Mutating a nanobody against a bacterial DUF4286 protein

The target was a bacterial protein containing a DUF4286 domain. The binding site spanned helices, strands and a loop, and presented many aromatic and aliphatic side chains alongside some polar and charged ones.

Target sequence: MNLYEIWVDLAPGAKDRELISAIQNWLDHHVQNQTIETYRISRRKFGFGFAPLGEFHITIETSDLAQLDAAFSLTATRTGDVEHLHREVYSRVTNYHAALYRDFPDPQDMR

The binder was a nanobody of 113 residues.

Starting sequence: QVQLQESGGGLVQAGGSLRLSCAASGNILSMLFLGWYRQAPGKEREFVAAIDLFRFTKYADSVKGRFTISRDNAKNTVYLQMNSLKPEDTAVYYCASGDGEYWGQGTQVTVSS

Predicted structure:
Amino acid sequence: MNLYEIWVDLAPGAKDRELISAIQNWLDHHVQNQTIETYRISRRKFGFGFAPLGEFHITIETSDLAQLDAAFSLTATRTGDVEHLHREVYSRVTNYHAALYRDFPDPQDMR
Amino acid sequence: QVQLQESGGGLVQAGGSLRLSCAASGNILSMLFLGWYRQAPGKEREFVAAIDLFRFTKYADSVKGRFTISRDNAKNTVYLQMNSLKPEDTAVYYCASGDGEYWGQGTQVTVSS
Repeated sequence: MNLYEIWVDLAPGAKDRELISAIQNWLDHHVQNQTIETYRISRRKFGFGFAPLGEFHITIETSDLAQLDAAFSLTATRTGDVEHLHREVYSRVTNYHAALYRDFPDPQDMR
Repeated sequence: QVQLQESGGGLVQAGGSLRLSCAASGNILSMLFLGWYRQAPGKEREFVAAIDLFRFTKYADSVKGRFTISRDNAKNTVYLQMNSLKPEDTAVYYCASGDGEYWGQGTQVTVSS
């Protein structure tokens, strides 16, 4: 499983429930088109360390890199619907950080 | 594997504009996080701007308001539009993926006073 991990803060003046709805609209579209397997949205309860971890955490799961490429291609080739859904998210967030993780140990190494 | 090819560098007068291009090819990982770094003679390489797959952007404070990063997903190409150029912007500009795991060969930008 590939895990596209996103951390964001709520933008000044934005509403937390409107942000969550926007994320759901955006990522539900990807689930319906099978360009991602699933996603999870969580909100920070408590933190430790000095990393600038955002208040909201989104995990996007794809089965392989081909599925992630399909999500990228859907974003690239849609000029209206996907861009509008995405804009509704990025207008409400700041302090964006992202990284791609994979399952570990690798399935091949578990033999 | 991953290939990054910069273009668009050159000589420009202070106050002028220049647009750099970076064509990315290879696996999807090379195209998830694309950005620009620069290195002036005798200085450390420094971050300039980055853009992710979903077009979220980041900028170094020194270039905010003057530089704009964008991407053309159909061409797998990232652009750096540099406006209001200053002599201190003179550097070799590198296209990079991720946190700098892959680098292009660099393109020279020289800003004359």

Positions are numbered sequentially along each chain, without an antibody numbering scheme. All structures and outcomes here were computed, and none was checked by experiment.

At the outset, the nanobody touched the target mainly through its CDR1 and CDR2 loops. Each variant was made from, and compared with, the best design so far, called the working design. Mutated positions always belong to the nanobody.

1. The first variant changed F to I at position 33 and L to M at 34 in CDR1, and E to S at 101 in CDR3. It was predicted to bind far worse and was set aside. F33 had rested against the target's Y4, A98 and A99, while the other two residues had no consistent contacts. Losing the ring may have mattered, but no reliable complex was modelled to show this.

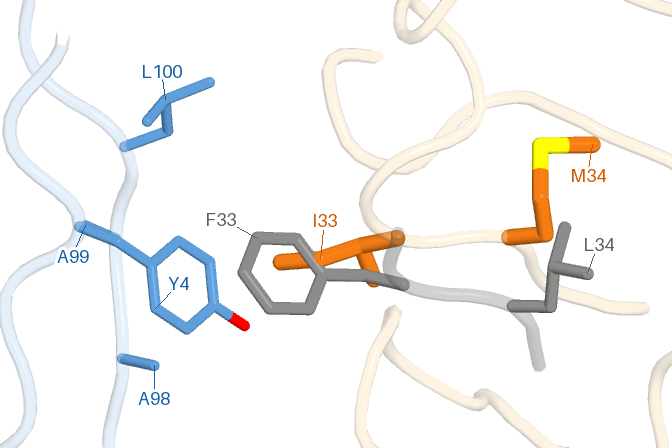
Position 33 (F to I) and position 34 (L to M) near target Y4, A98, A99 and L100, with old side chains gray, new ones orange and target residues blue. Only one of the repeated predictions is pictured each time, with dashes for its possible hydrogen bonds; the text follows the consensus of the predictions, so the two can differ.

2. Changing F to L at position 33, with R to Q at 55 and F to Y at 56 in CDR2, was predicted to diminish binding greatly. R55 had formed a salt bridge with target E83, which neutral glutamine cannot do. F56 had lain against target H86, Y90 and Y96, where tyrosine would add a hydroxyl. The binding geometry became too uncertain to separate these effects.

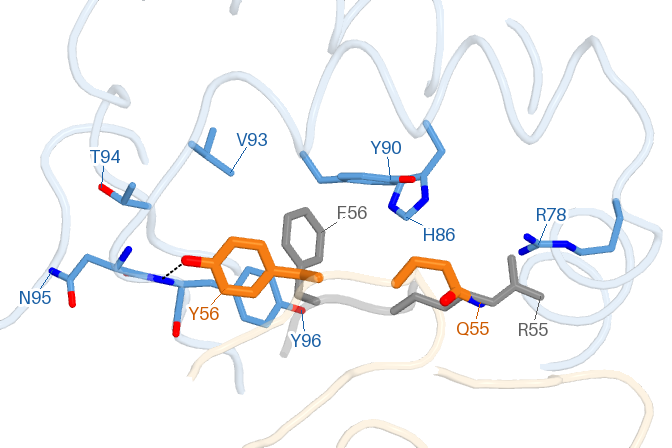
Position 56 (F to Y) and position 55 (R to Q) near target R78, H86, Y90 and Y96.

3. For I to L at position 28 in CDR1, paired with F to I at 33, the predicted effect was strongly negative. I28 had touched target D69 and F72, and leucine differs from it only in branching. No dependable placement emerged. Every variant so far had replaced F33, though never alone, and the starting sequence remained the working design.

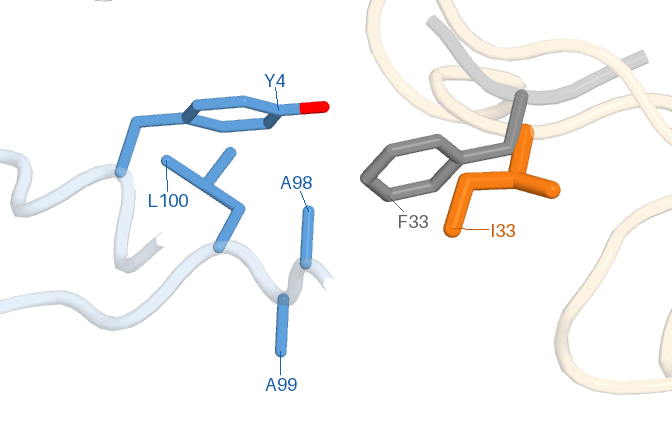
Position 33 (F to I) near target Y4, A98, A99 and L100.

4. This variant carried F to Q at position 33 and F to L at both 54 and 56. It was predicted to bind much worse. F54, in CDR2, had nestled against target Y4, W26 and H86, with a backbone hydrogen bond to H86. Removing three rings at once plausibly cost too much nonpolar surface, although there was no trustworthy structure to inspect.

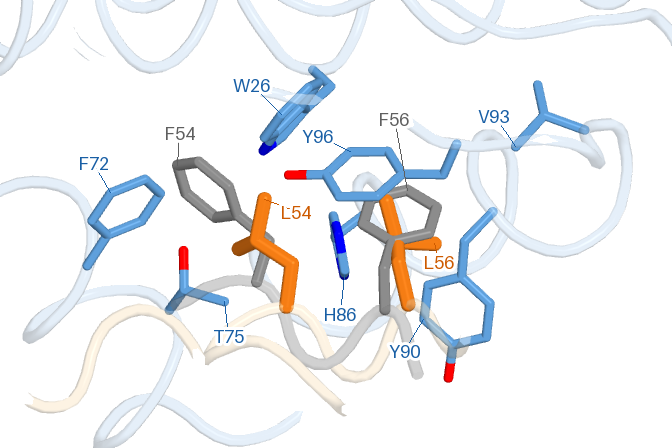
Positions 54 and 56 (each F to L) near target W26, F72, H86, Y90 and Y96.

5. Next came S to D at position 30 in CDR1, F to I at 33, and L to F at 53 in CDR2. These were predicted to diminish binding sharply and were discarded. S30 had made no lasting contact, and L53 had leaned on target F72. The added charge, the lost ring or the added bulk could each have contributed, since the complex could not be modelled reliably.

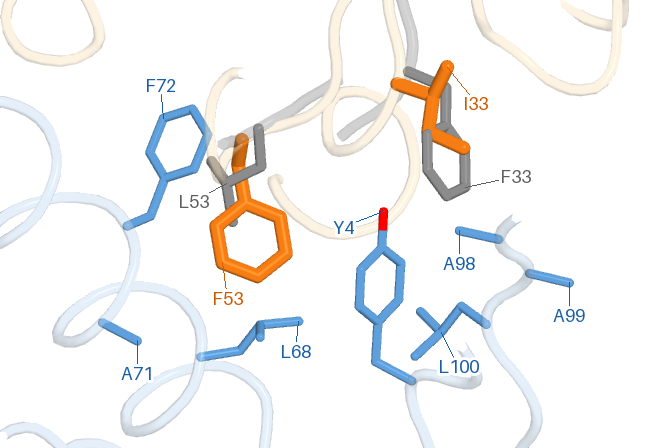
Position 53 (L to F) and position 33 (F to I) near target Y4, L68, F72 and A98.

6. A variant with L to I at position 32 in CDR1, and L to M at 53 and T to M at 57 in CDR2, was predicted to bind better. It became the working design. Residue 32 moved from target L68 and L100 to Y4 and F72. M53 stayed on F72, and M57 reached target Y90, where threonine had made no regular contact. Nanobody F54 also gained A71 and F72, while framework residue N73 lost F72. Flexible, nonpolar methionine suits aromatic surfaces, so closer packing was a plausible shared explanation.

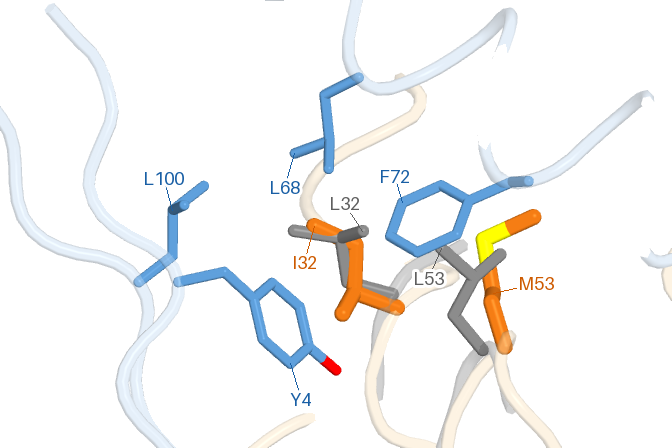
Position 32 (L to I) and position 53 (L to M) near target Y4, L68, F72 and L100.

7. Combining I to L at position 28 with R to L at 55 was predicted to boost binding, and both were kept. L28 retained target D69 and F72. L55 gave up the salt bridge to E83 but lay against target T75, R78 and H86, and its backbone hydrogen-bonded to H86. Exposed salt bridges often contribute little because water competes for the charges, so packing may have been worth more here.

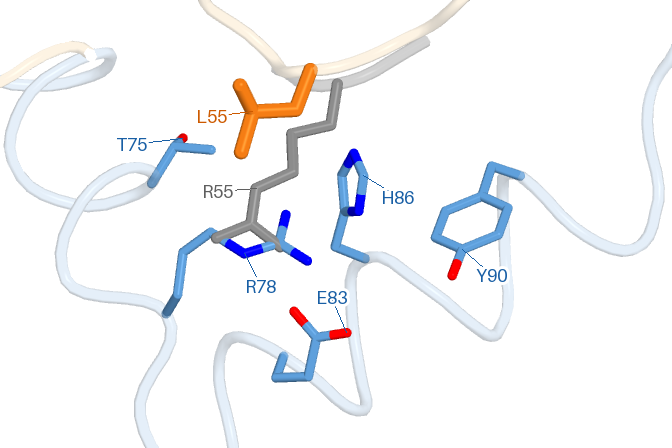
Position 55 (R to L) near target T75, R78, E83, H86 and Y90.

8. With S to A at position 30, F to I at 33 and E to R at 101, the predicted effect was positive, and all three were carried forward. Neither A30 nor R101 made stable contacts, and I33 only grazed target Y4, Y96 and A98. Nanobody F56 left H86 for the nonpolar target residues I6 and V93, while L55 lost its backbone hydrogen bond. The contacts did not clearly explain the gain. Isoleucine at 33 had featured in earlier losses, so its effect apparently depended on the surrounding sequence.

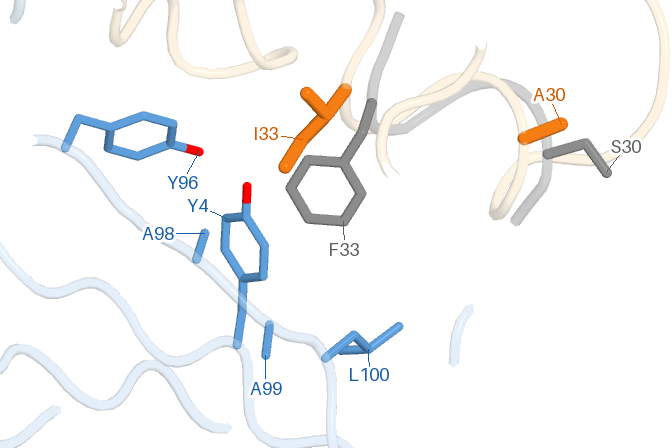
Position 33 (F to I) and position 30 (S to A) near target Y4, Y96, A98 and L100.

9. Mutating I to S at position 32, D to G at 52 in CDR2 and F to Y at 54 gave a variant predicted to bind far worse. D52 had hydrogen-bonded to target Y4 and Y96, which glycine has no side chain to do. Serine also removed the nonpolar bulk that I32 had set against Y4 and F72. No credible complex remained to reveal which change mattered most.

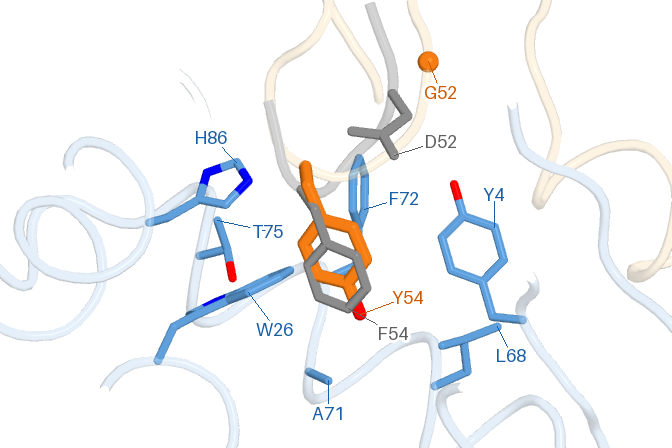
Position 54 (F to Y) and position 52 (D to G) near target Y4, W26, F72 and H86.

10. The pair L to N at position 29 in CDR1 and F to Y at 54 had a strongly negative predicted effect. N29 still touched target L65, as leucine had. Y54 kept target Y4, W26 and I60 and gained T75, but lost A71, F72 and H86, including the backbone hydrogen bond. New contacts from nanobody M53 to L68 and N73 to F72 did not compensate. The hydroxyl may have fitted poorly in this largely nonpolar pocket, though the more polar N29 could also have contributed.

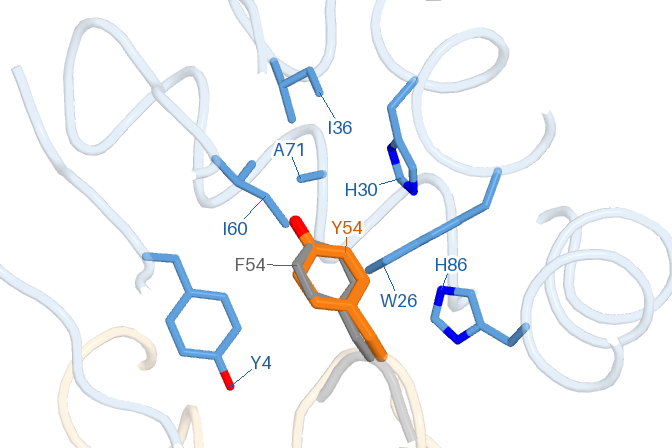
Position 54 (F to Y) near target Y4, W26, I60, A71 and H86.

11. Together, L to R at position 28, I to F at 32 and F to T at 54 were predicted to diminish binding severely. L28 had covered target L65, D69 and F72, a mostly nonpolar patch. A ring at 32 might have crowded Y4 and F72, and threonine was probably too small for the pocket around 54. Without a convincing structure, these remained inferences.

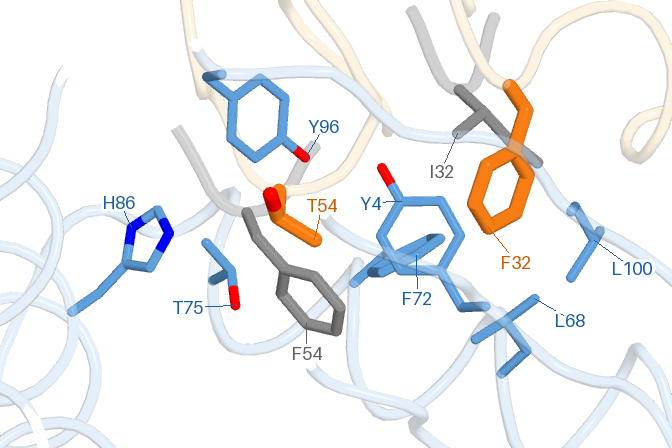
Position 54 (F to T) and position 32 (I to F) near target Y4, L68, F72 and H86.

12. Three CDR2 mutations followed: F to A at position 54, L to K at 55 and K to R at 58. The variant was predicted to bind much worse. L55 had been touching target T75, and K58 had hydrogen-bonded to target H97. The binding mode was left unresolved, but alanine would have left most of the pocket around 54 empty.

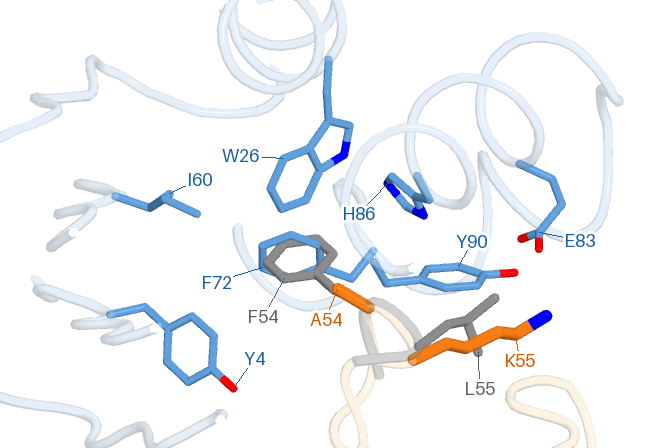
Position 54 (F to A) and position 55 (L to K) near target Y4, W26, F72, H86 and Y90.

13. For L to R at position 29 with F to L at 54, the predicted effect was large and negative, leaving variant 8 as the working design. Arginine brought a charge to the position that had touched target L65. Leucine kept 54 hydrophobic but lacked a broad ring face. Either could explain the loss, as no reliable pose was found.

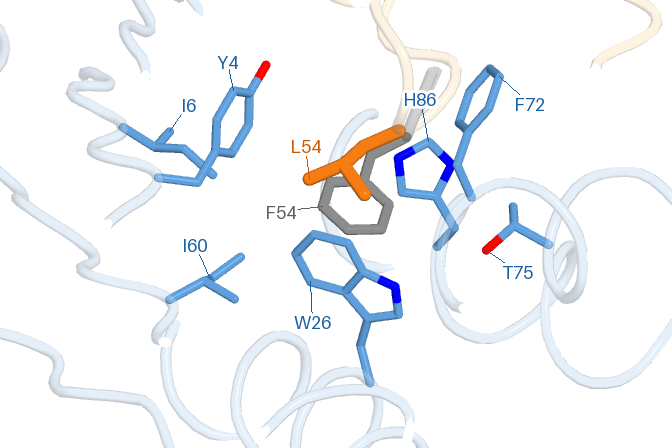
Position 54 (F to L) near target Y4, W26, I60, F72 and H86.

14. Changing F to W at position 54 and K to L at 58 was predicted to boost binding, and this became the working design. W54 kept target Y4, W26, I60, A71, F72 and H86. It lost the backbone hydrogen bond to H86 but both packed against and hydrogen-bonded to T75. L58 traded the hydrogen bond with target H97 for contact with N95. Nanobody L28 also reached L68, and F56 reached V8. Tryptophan probably filled the pocket more fully while finding a partner for its ring NH, although its effect was not isolated.

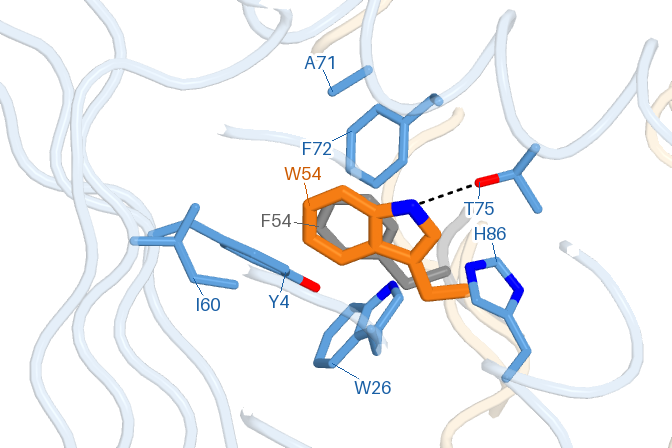
Position 54 (F to W) near target Y4, W26, I60, F72, T75 and H86.

15. A variant with I to P at position 32 and L to V at 55 was predicted to bind far worse and was dropped. I32 had sat against target Y4 and F72, and L55 by then lay on Y90. Proline may have distorted CDR1, and the shorter valine may have fallen short of Y90. The modelled complex was too uncertain to tell.

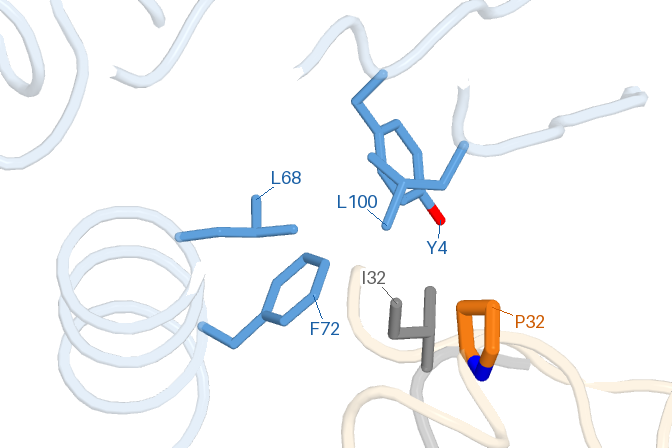
Position 32 (I to P) near target Y4, L68, F72 and L100.

16. The mutations L to Y at position 29 and I to V at 33 were predicted to diminish binding and were not kept. Y29 retained target L65 and added L100, while V33 only brushed Y4 and Y96, no longer reaching A98. Nanobody F56 gained Y90 but lost I6. That shift might have weakened its nonpolar packing, but the contacts offered no clear explanation.

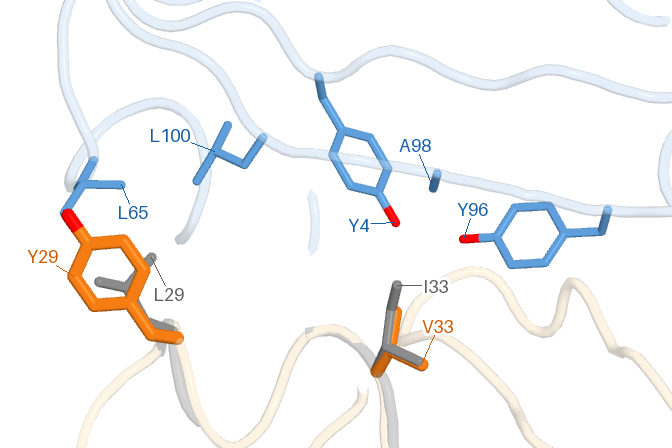
Position 29 (L to Y) and position 33 (I to V) near target Y4, L65, Y96, A98 and L100.

Variant 14 was the best overall. It had a confidently modelled interface and was predicted to bind far better than the starting nanobody.

Final sequence: QVQLQESGGGLVQAGGSLRLSCAASGNLLAMIILGWYRQAPGKEREFVAAIDMWLFMLYADSVKGRFTISRDNAKNTVYLQMNSLKPEDTAVYYCASGDGRYWGQGTQVTVSS

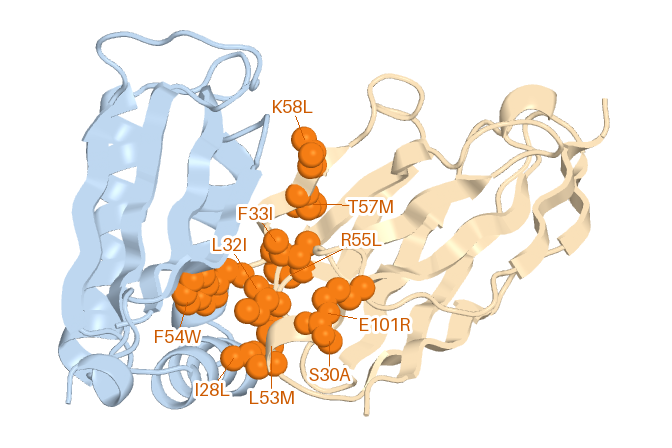
The whole final complex, with the target pale blue, the nanobody pale orange and side chains that differ from the start shown as orange spheres.

For this target, the predictions favored a largely hydrophobic interface centered on CDR2. They favored a large aromatic at nanobody position 54, with tryptophan in the best design, set among target Y4, W26, I60, A71, F72, T75 and H86. Beside it, F56 covered target I6, V8, W26, V89, V93 and Y96, and D52 supplied hydrogen bonds to Y4 and Y96. Aliphatic side chains completed the surface: L28 and L29 on the target helix around L65, I32 and M53 on F72, L55 and M57 on Y90, and L58 on N95. The salt bridge at 55 and the ring at 33 could be given up in a suitable background.

The predictions disfavored variants with a smaller residue or tyrosine at 54, a replacement for D52 or F56, polar or charged residues at 28 or 29, or serine, proline or phenylalanine at 32. Because mutations always came in groups, these preferences describe combinations more securely than single residues.